Editing a nanobody against interleukin-1 alpha

The starting design was a nanobody (VHH) that sat with all three CDRs against a patch of strands and adjoining loops on interleukin-1 alpha from Macaca fascicularis. Nothing was tested at the bench; all structures and effects on binding were computed.

Target sequence: SAPFSFLSNMTYHFIRIIKHEFILNDTLNQTIIRANDQYLTAAAIHNLDEAVKFDMGAYTSSKDDTKVPVILRISKTQLYVSAQDEDQPVLLKEMPEIPKTITGSETNFLFFWETHGTKNYFISVAHPNLFIATKHDNWVCLAKGLPSITDFQILENQA

Starting binder: EVQLVESGGGLVQAGGSLRLSCAASGFSISTSIMDWYRQAPGKQRVVVASIMRGTVLSYSNSVKGRFTISRDNAKNTVYLQMNSLKPEDTAVYYCAATVWEESGDVPEYWGQGTQVTVSS

Backbone model:
């Protein structure tokens, strides 16, 4: 049998931060906010200061591919969104800096960013069938789709 | 060595179109972020459009709907199609690249620029 999938052997190299201080809203008009030091949740908010602001860092590999692997960091922090298993919350993990190289289990920090019109999807590189997702009164998690919401609007500070 | 060479600039009347090209050598655009910047007289350089692989990363609000960034990996070339040009689009347009390195910060490379002048 094959020892590993092609994706499990990939090395990803950091290029640069491509988006700064953006907010994520789901299709139920909920905004991603901090639940605590480790978890994120989605809630209707009236003050955008409550929203988590993210930075998006782009990675590449030697494989010619149309997908863009990204890391998501809470702006002005050293906290990074990390995948866990299906239906488990995404975890905020501290790292001293954006990793210049990602392989192996560190791919839990990587998500393929895909767009369809104004809809944005973040597919786990480590768990390619799972998306960052929201659900009423629950932590932000990884899910395959409904009943969880997997499409987001990115709201940027326009200059 | 890494080199970016822009072409296609010129003088055009308002409402007209131009297509800028940026030929890259010394690296593959397929593994890099490619940007178009512009610098209007007396102003700082600002990003206009960015592309990585087959995905447009962004357009500035001032050009959205009028400009289209694209690439041709076989020619190692990035394009900027500029339609419905306005006098405020007058600027030197620069191609820029962000590539990766294993041992340091990703270098940022710039072309010499191409002048676009839009007359009223």
């Amino acid at each position: 049998s094959a020892p590993f999938s092609f994706l499990s052997n990939m090395t990803y190299h950091f290029i640069r931060i491509i988006k700064h201080e953006f907010i994520l809203n789901d299709t139920l008009n909920q905004t991603i906010i901090r639940a605590n030091d480790q978890y994120l949740t989605a809630a209707a908010i009236h003050n955008l200061d409550e929203a988590v602001k993210f930075d998006m860092g782009a990675y590449t590999s030697s494989k010619d591919d149309t997908k863009v692997p990204v890391i998501l960091r809470i702006s002005k922090t050293q906290l990074y969104v990390s995948a866990q298993d299906e239906d488990q919350p995404v975890l905020l993990k501290e790292m001293p800096e954006i990793p210049k190289t990602i392989t192996g289990s560190e791919t839990n920090f990587l998500f393929f960013w895909e767009t369809h019109g104004t809809k944005n999807y973040f597919i786990s590189v480590a768990h390619p069938n799972l998306f960052i997702a929201t659900k009423h009164d629950n932590w932000v998690c990884l899910a395959k789709g409904l009943p969880s919401i997997t499409d987001f609007q990115i709201l940027e500070n326009q200059a | 060595e890494v080199q970016l060479v822009e072409s296609g600039g010129g003088l055009v009347q308002a409402g007209g179109s131009l297509r800028l090209s940026c030929a890259a050598s010394g690296f593959s655009i397929s593994t890099s972020i490619m940007d178009w910047y512009r610098q209007a007289p007396g102003k700082q350089r600002v990003v206009v459009a960015s592309i990585m692989r087959g995905t447009v990363l962004s357009y500035s609000n001032s050009v959205k709907g009028r400009f289209t960034i694209s690439r041709d990996n076989a020619k190692n070339t990035v394009y900027l199609q500029m339609n419905s040009l306005k006098p405020e689009d007058t600027a030197v347009y620069y191609c820029a690249a962000t590539v990766w390195e294993e041992s340091g910060d990703v270098p940022e490379y710039w072309g010499q620029g191409t002048q676009v002048t839009v007359s009223s």

Numbering is sequential along each chain, with no antibody scheme. In CDR1, binder I33 lay against target I15 and R16, and binder D35 formed a salt bridge with that arginine. In CDR2, M52 covered target I15, T60 and V68, binder R53 hydrogen-bonded along the target's T60 to K67 stretch, and binder L57 rested on target I18 and W113. From CDR3, T98 hydrogen-bonded to target R16, while binder W100 leaned on target H13 and T60.

Bearing I33->G + S50->W + M52->L, the binder was predicted to bind far less strongly than the start. The mutant could not be placed reliably, so there were no new contacts to read. Glycine removed the side chain that had met target I15 and R16, and tryptophan added bulk where serine had only grazed the arginine. Either might have hurt, but the edits could not be separated.

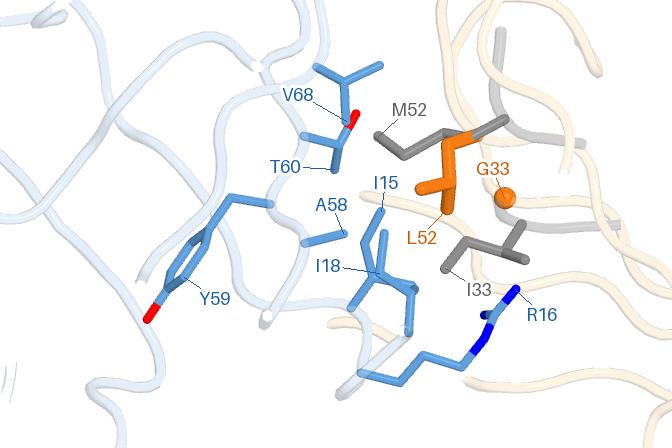
Binder edits M52->L and I33->G near target I15, R16, T60 and V68, with old side chains gray, new ones orange and target residues blue. Throughout, dashed lines are the polar contacts of just the one model drawn; the text counts only contacts that most of the models share.

Had I33->K been adopted alone, the target would have been held far more weakly, according to the prediction. Again no dependable pose emerged. Lysine probably failed by replacing a compact hydrophobic contact on target I15 and R16 with a positive charge beside the arginine's own.

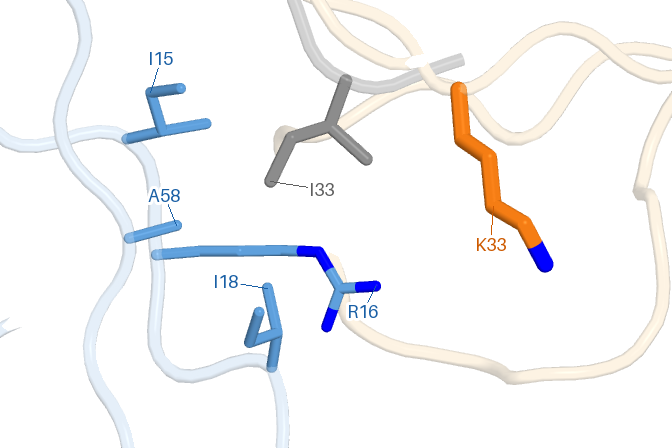
Binder edit I33->K beside target I15, R16, I18 and A58.

Relative to the current lead, still the start, I33->Q + M52->V + W100->T made the modelled interaction far weaker. The binding position became uncertain. One hydrophobic side chain turned polar and two shrank, plausibly thinning the cover over target H13, I15, T60 and V68, though no single edit could be blamed.

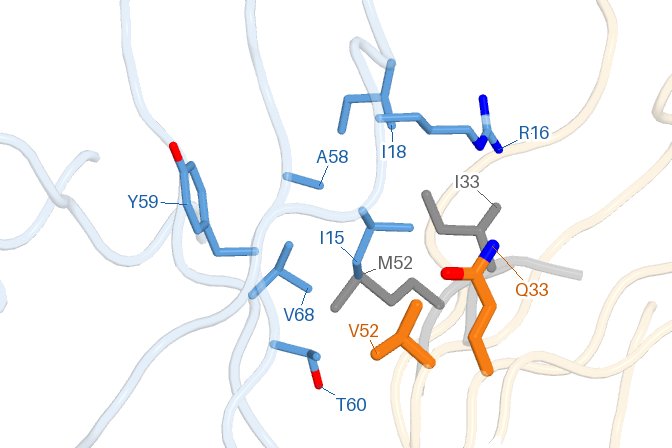
Binder edits M52->V and I33->Q near target I15, R16, T60 and V68.

With I33->K + W100->L + E102->N introduced, the computed affinity fell steeply. No trustworthy complex was found. Binder E102 had no lasting contact to lose, whereas binder W100 had rested on target H13 and T60. Since the lysine had already caused a large loss alone, this showed only that the other edits did not rescue it.

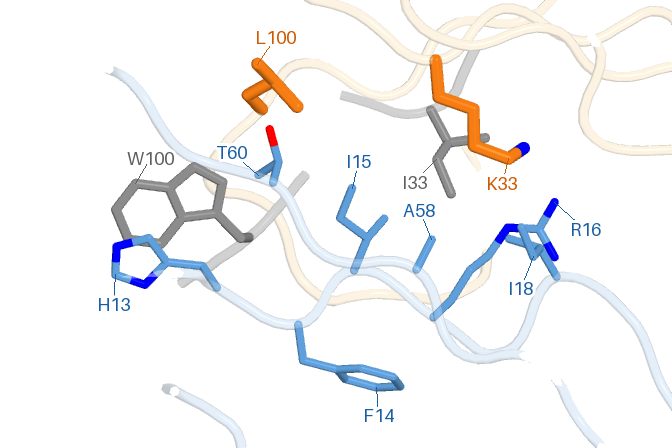
Binder edits I33->K and W100->L near target H13, I15, R16 and T60.

The takeaway for M52->L was that predicted binding held about steady, and the start remained the current lead. Leucine kept methionine's contacts with target I15 and V68 but no longer reached T60, while binder W100 picked up target S61 and S62. A similarly sized hydrophobe seemed tolerated, which suggested that the first mutant's trouble involved its other edits.

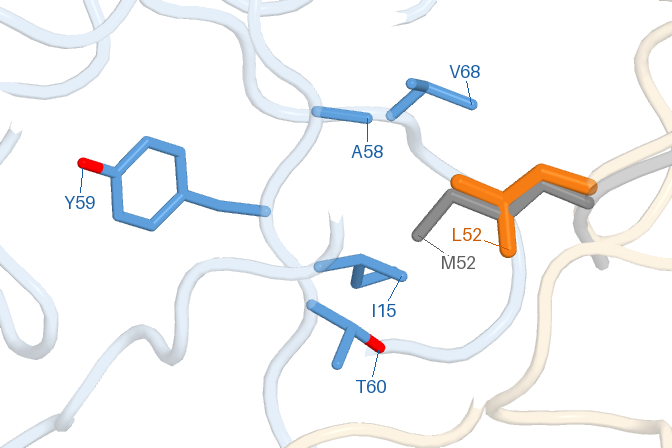
Binder edit M52->L among target I15, A58, Y59, T60 and V68.

For the D35->W + T55->F + T98->W mutant, the expected strength of binding shrank. Binder F55 extended the old contact with target V68 to W113, E114 and T115. However, both tryptophans merely lay against target R16, where there had been a salt bridge and a hydrogen bond. The added nonpolar surface apparently did not repay depriving a charged group of its partners.

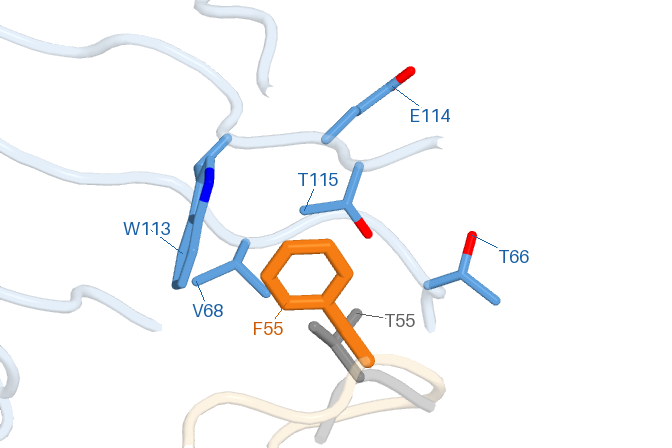
Binder edit T55->F with target V68, W113, E114 and T115.

Bearing T31->I + M52->F + R53->G, the binder bound more strongly in the model, and this mutant became the current lead. Binder F52 retained target I15, T60 and V68 and added A58 and Y59. Glycine gave up the arginine's hydrogen bonds, but binder I31 now touched target D65, to which binder S30 gained a hydrogen bond. The flat ring may have filled the patch better while CDR1 took over the loop, although the gain belonged to the edits jointly.

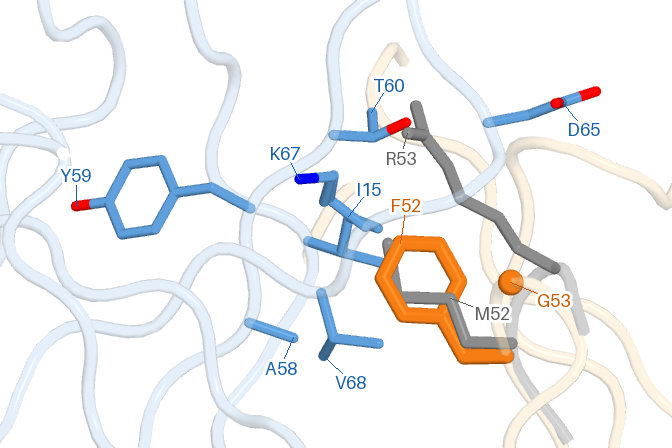
Binder edits M52->F and R53->G with target I15, A58, Y59, T60, D65 and V68.

Had L57->W + T98->E + S103->K been adopted, the predicted hold on the target would have been weaker. Binder W57 still met target I18 and W113 but lacked leucine's backbone hydrogen bond to target K19. Binder K103 lost serine's contacts with target F14 and I15. Binder E98 gained a salt bridge to target R16 as binder D35 lost its own, so the new acid seemed only to trade one pairing for another.

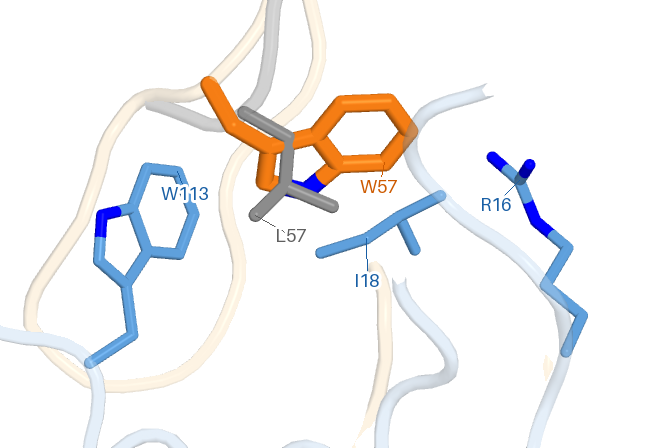
Binder edit L57->W against target R16, I18 and W113.

Relative to the current lead, I33->E + S50->Q + F52->L made the computed interaction neither clearly stronger nor weaker, and was not kept. In a shifted pose, binder E33 took over the salt bridge to target R16 from binder D35, and the new glutamine hydrogen-bonded to the same arginine. Of the ring's former contacts, binder L52 kept only target V68. Polar pairing may have offset lost packing, so position 33 could accept an acid, at least in this company.

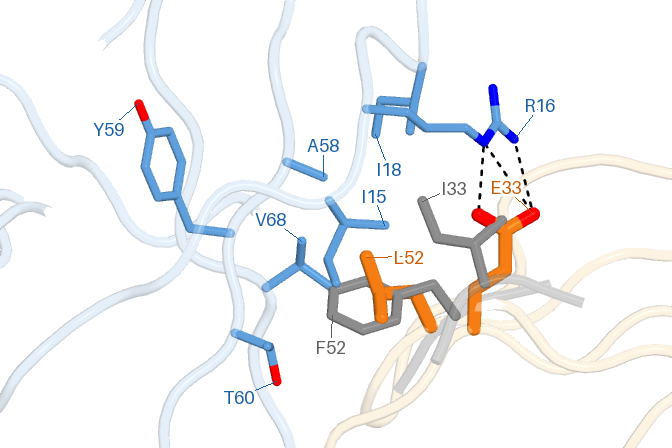
Binder edits F52->L and I33->E near target I15, R16, T60 and V68.

With D35->E + L57->I introduced, the modelled affinity probably fell. The longer acid preserved the salt bridge to target R16, but isoleucine lost leucine's hold on target I18, K19 and W113. The binder moved, and its F52 came away from target A58, Y59 and T60. Either the extra reach or branching nearer the backbone could have upset the fit.

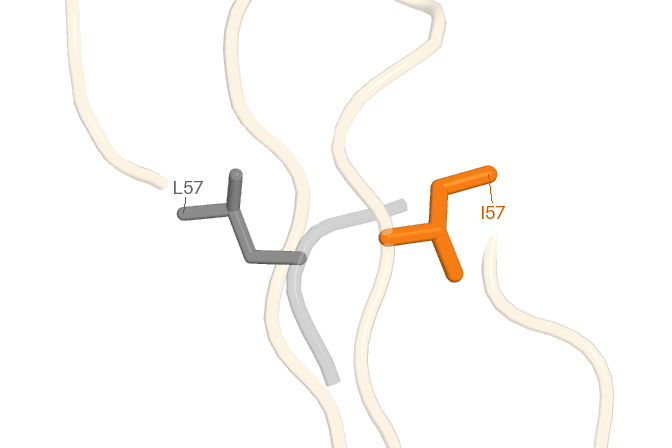
Binder edit L57->I, with the old binder overlaid on the new pose and no target residue near enough to draw.

The takeaway for D105->I + P107->D was that predicted binding improved, making this the current lead. The old residues had only brushed the target around R16, and neither replacement made a stable contact. Binder V106 settled onto target I15, while binder S103 lost target F14 and I15, and binder G104 lost a backbone hydrogen bond to the latter. Removing proline may have let CDR3 rearrange, but the contacts did not clearly explain the gain.

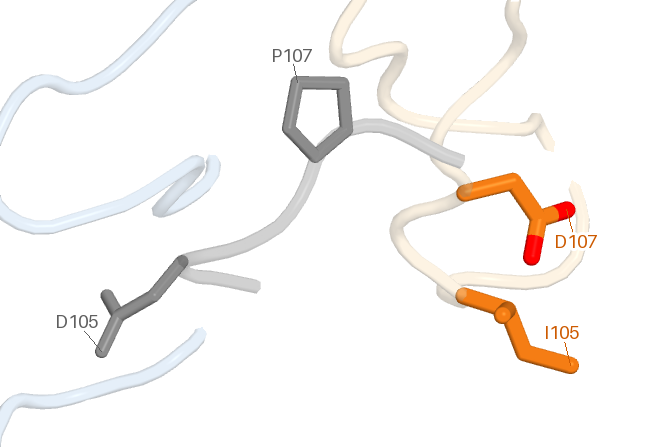
Binder edits D105->I and P107->D, with the old binder overlaid on the new pose and no target residue near enough to draw.

For the I33->L + F52->L + T55->I mutant, the computed strength of binding shrank sharply. Binder L33 scarcely reached target I15 and R16, and binder L52 retained only target V68. The pose changed, with binder position 55 leaving target W113 for T66, K67 and V68, and binder S30 losing target D65. All three replacements were hydrophobic, suggesting that shape mattered as well as greasiness.

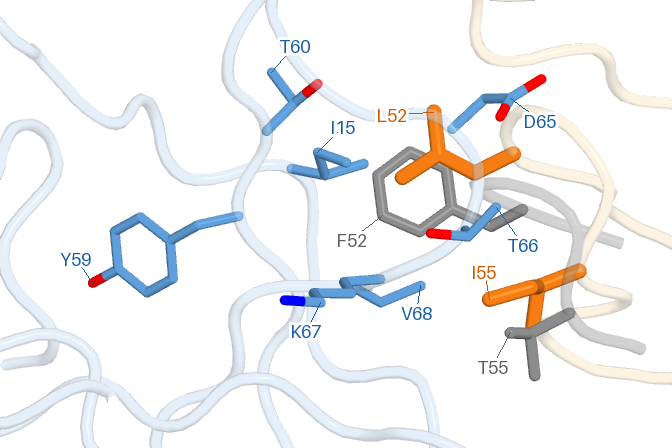
Binder edits F52->L and T55->I near target I15, T60, T66, K67 and V68.

Bearing I105->D, the binder was expected to bind slightly more strongly, and the reversion was carried forward. Neither residue held a steady contact, so the interface offered no explanation, though aspartate may better suit a solvent-facing position. The reversion did isolate P107->D, pointing to it as the useful half of the earlier pair.

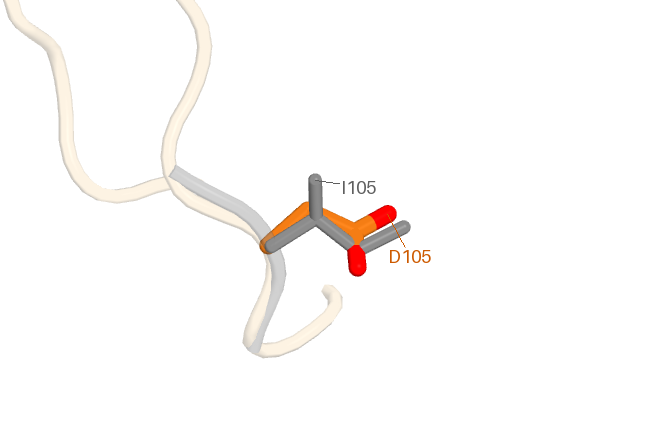
Binder edit I105->D, with no target residue near enough to draw.

Had T98->N been adopted, the target would have been held more weakly in the model. Asparagine kept the contact with target I15 and the hydrogen bond to R16, but no longer packed against that arginine, and binder L57 lost target W113. Threonine's branched, partly nonpolar shape probably supplied something that hydrogen bonding alone could not.

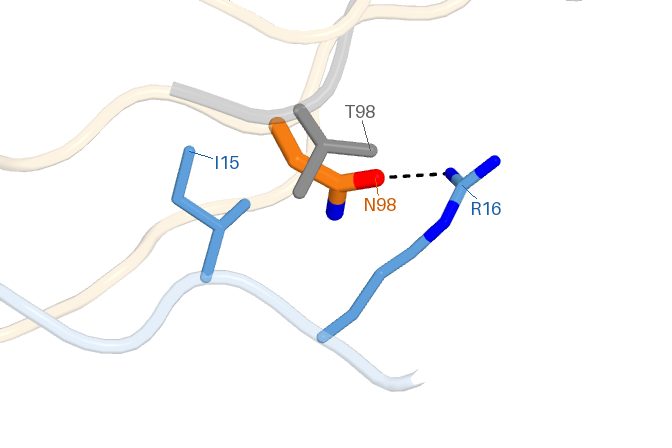
Binder edit T98->N beside target I15 and R16.

The best design overall carried T31->I + M52->F + R53->G + P107->D. It was predicted to bind far better than the start, with a confidently modelled interface.

Final binder: EVQLVESGGGLVQAGGSLRLSCAASGFSISISIMDWYRQAPGKQRVVVASIFGGTVLSYSNSVKGRFTISRDNAKNTVYLQMNSLKPEDTAVYYCAATVWEESGDVDEYWGQGTQVTVSS

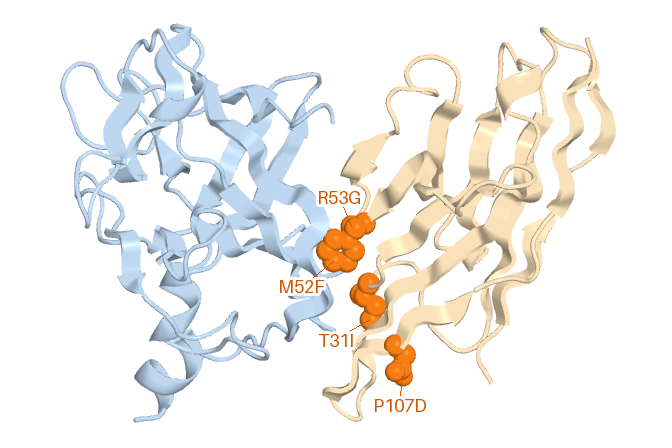
The whole final complex, with the target pale blue, the binder pale orange and side chains that differ from the start as orange spheres.

The predictions favored a binder that combined close packing on target I15 with polar partners for target R16. On the binder, that meant isoleucine at 33, aspartate at 35 and threonine at 98. Around them, the best design used phenylalanine at 52 across target A58 to T60 and V68, leucine at 57 against target I18 and W113, and tryptophan at 100 over target H13 and T60. Binder S30 and I31, accompanied by glycine at 53, engaged target D65, and aspartate was preferred over proline at binder 107 despite making no steady contact.

The predictions disfavored lysine at binder 33 and asparagine at 98, each tested alone. They also went against combinations that replaced the polar partners of target R16 with bulky aromatics, changed binder L57, or reshaped binder 33 and 52 together, except where an acid at 33 and glutamine at 50 supplied new partners for the arginine, and that only broke even.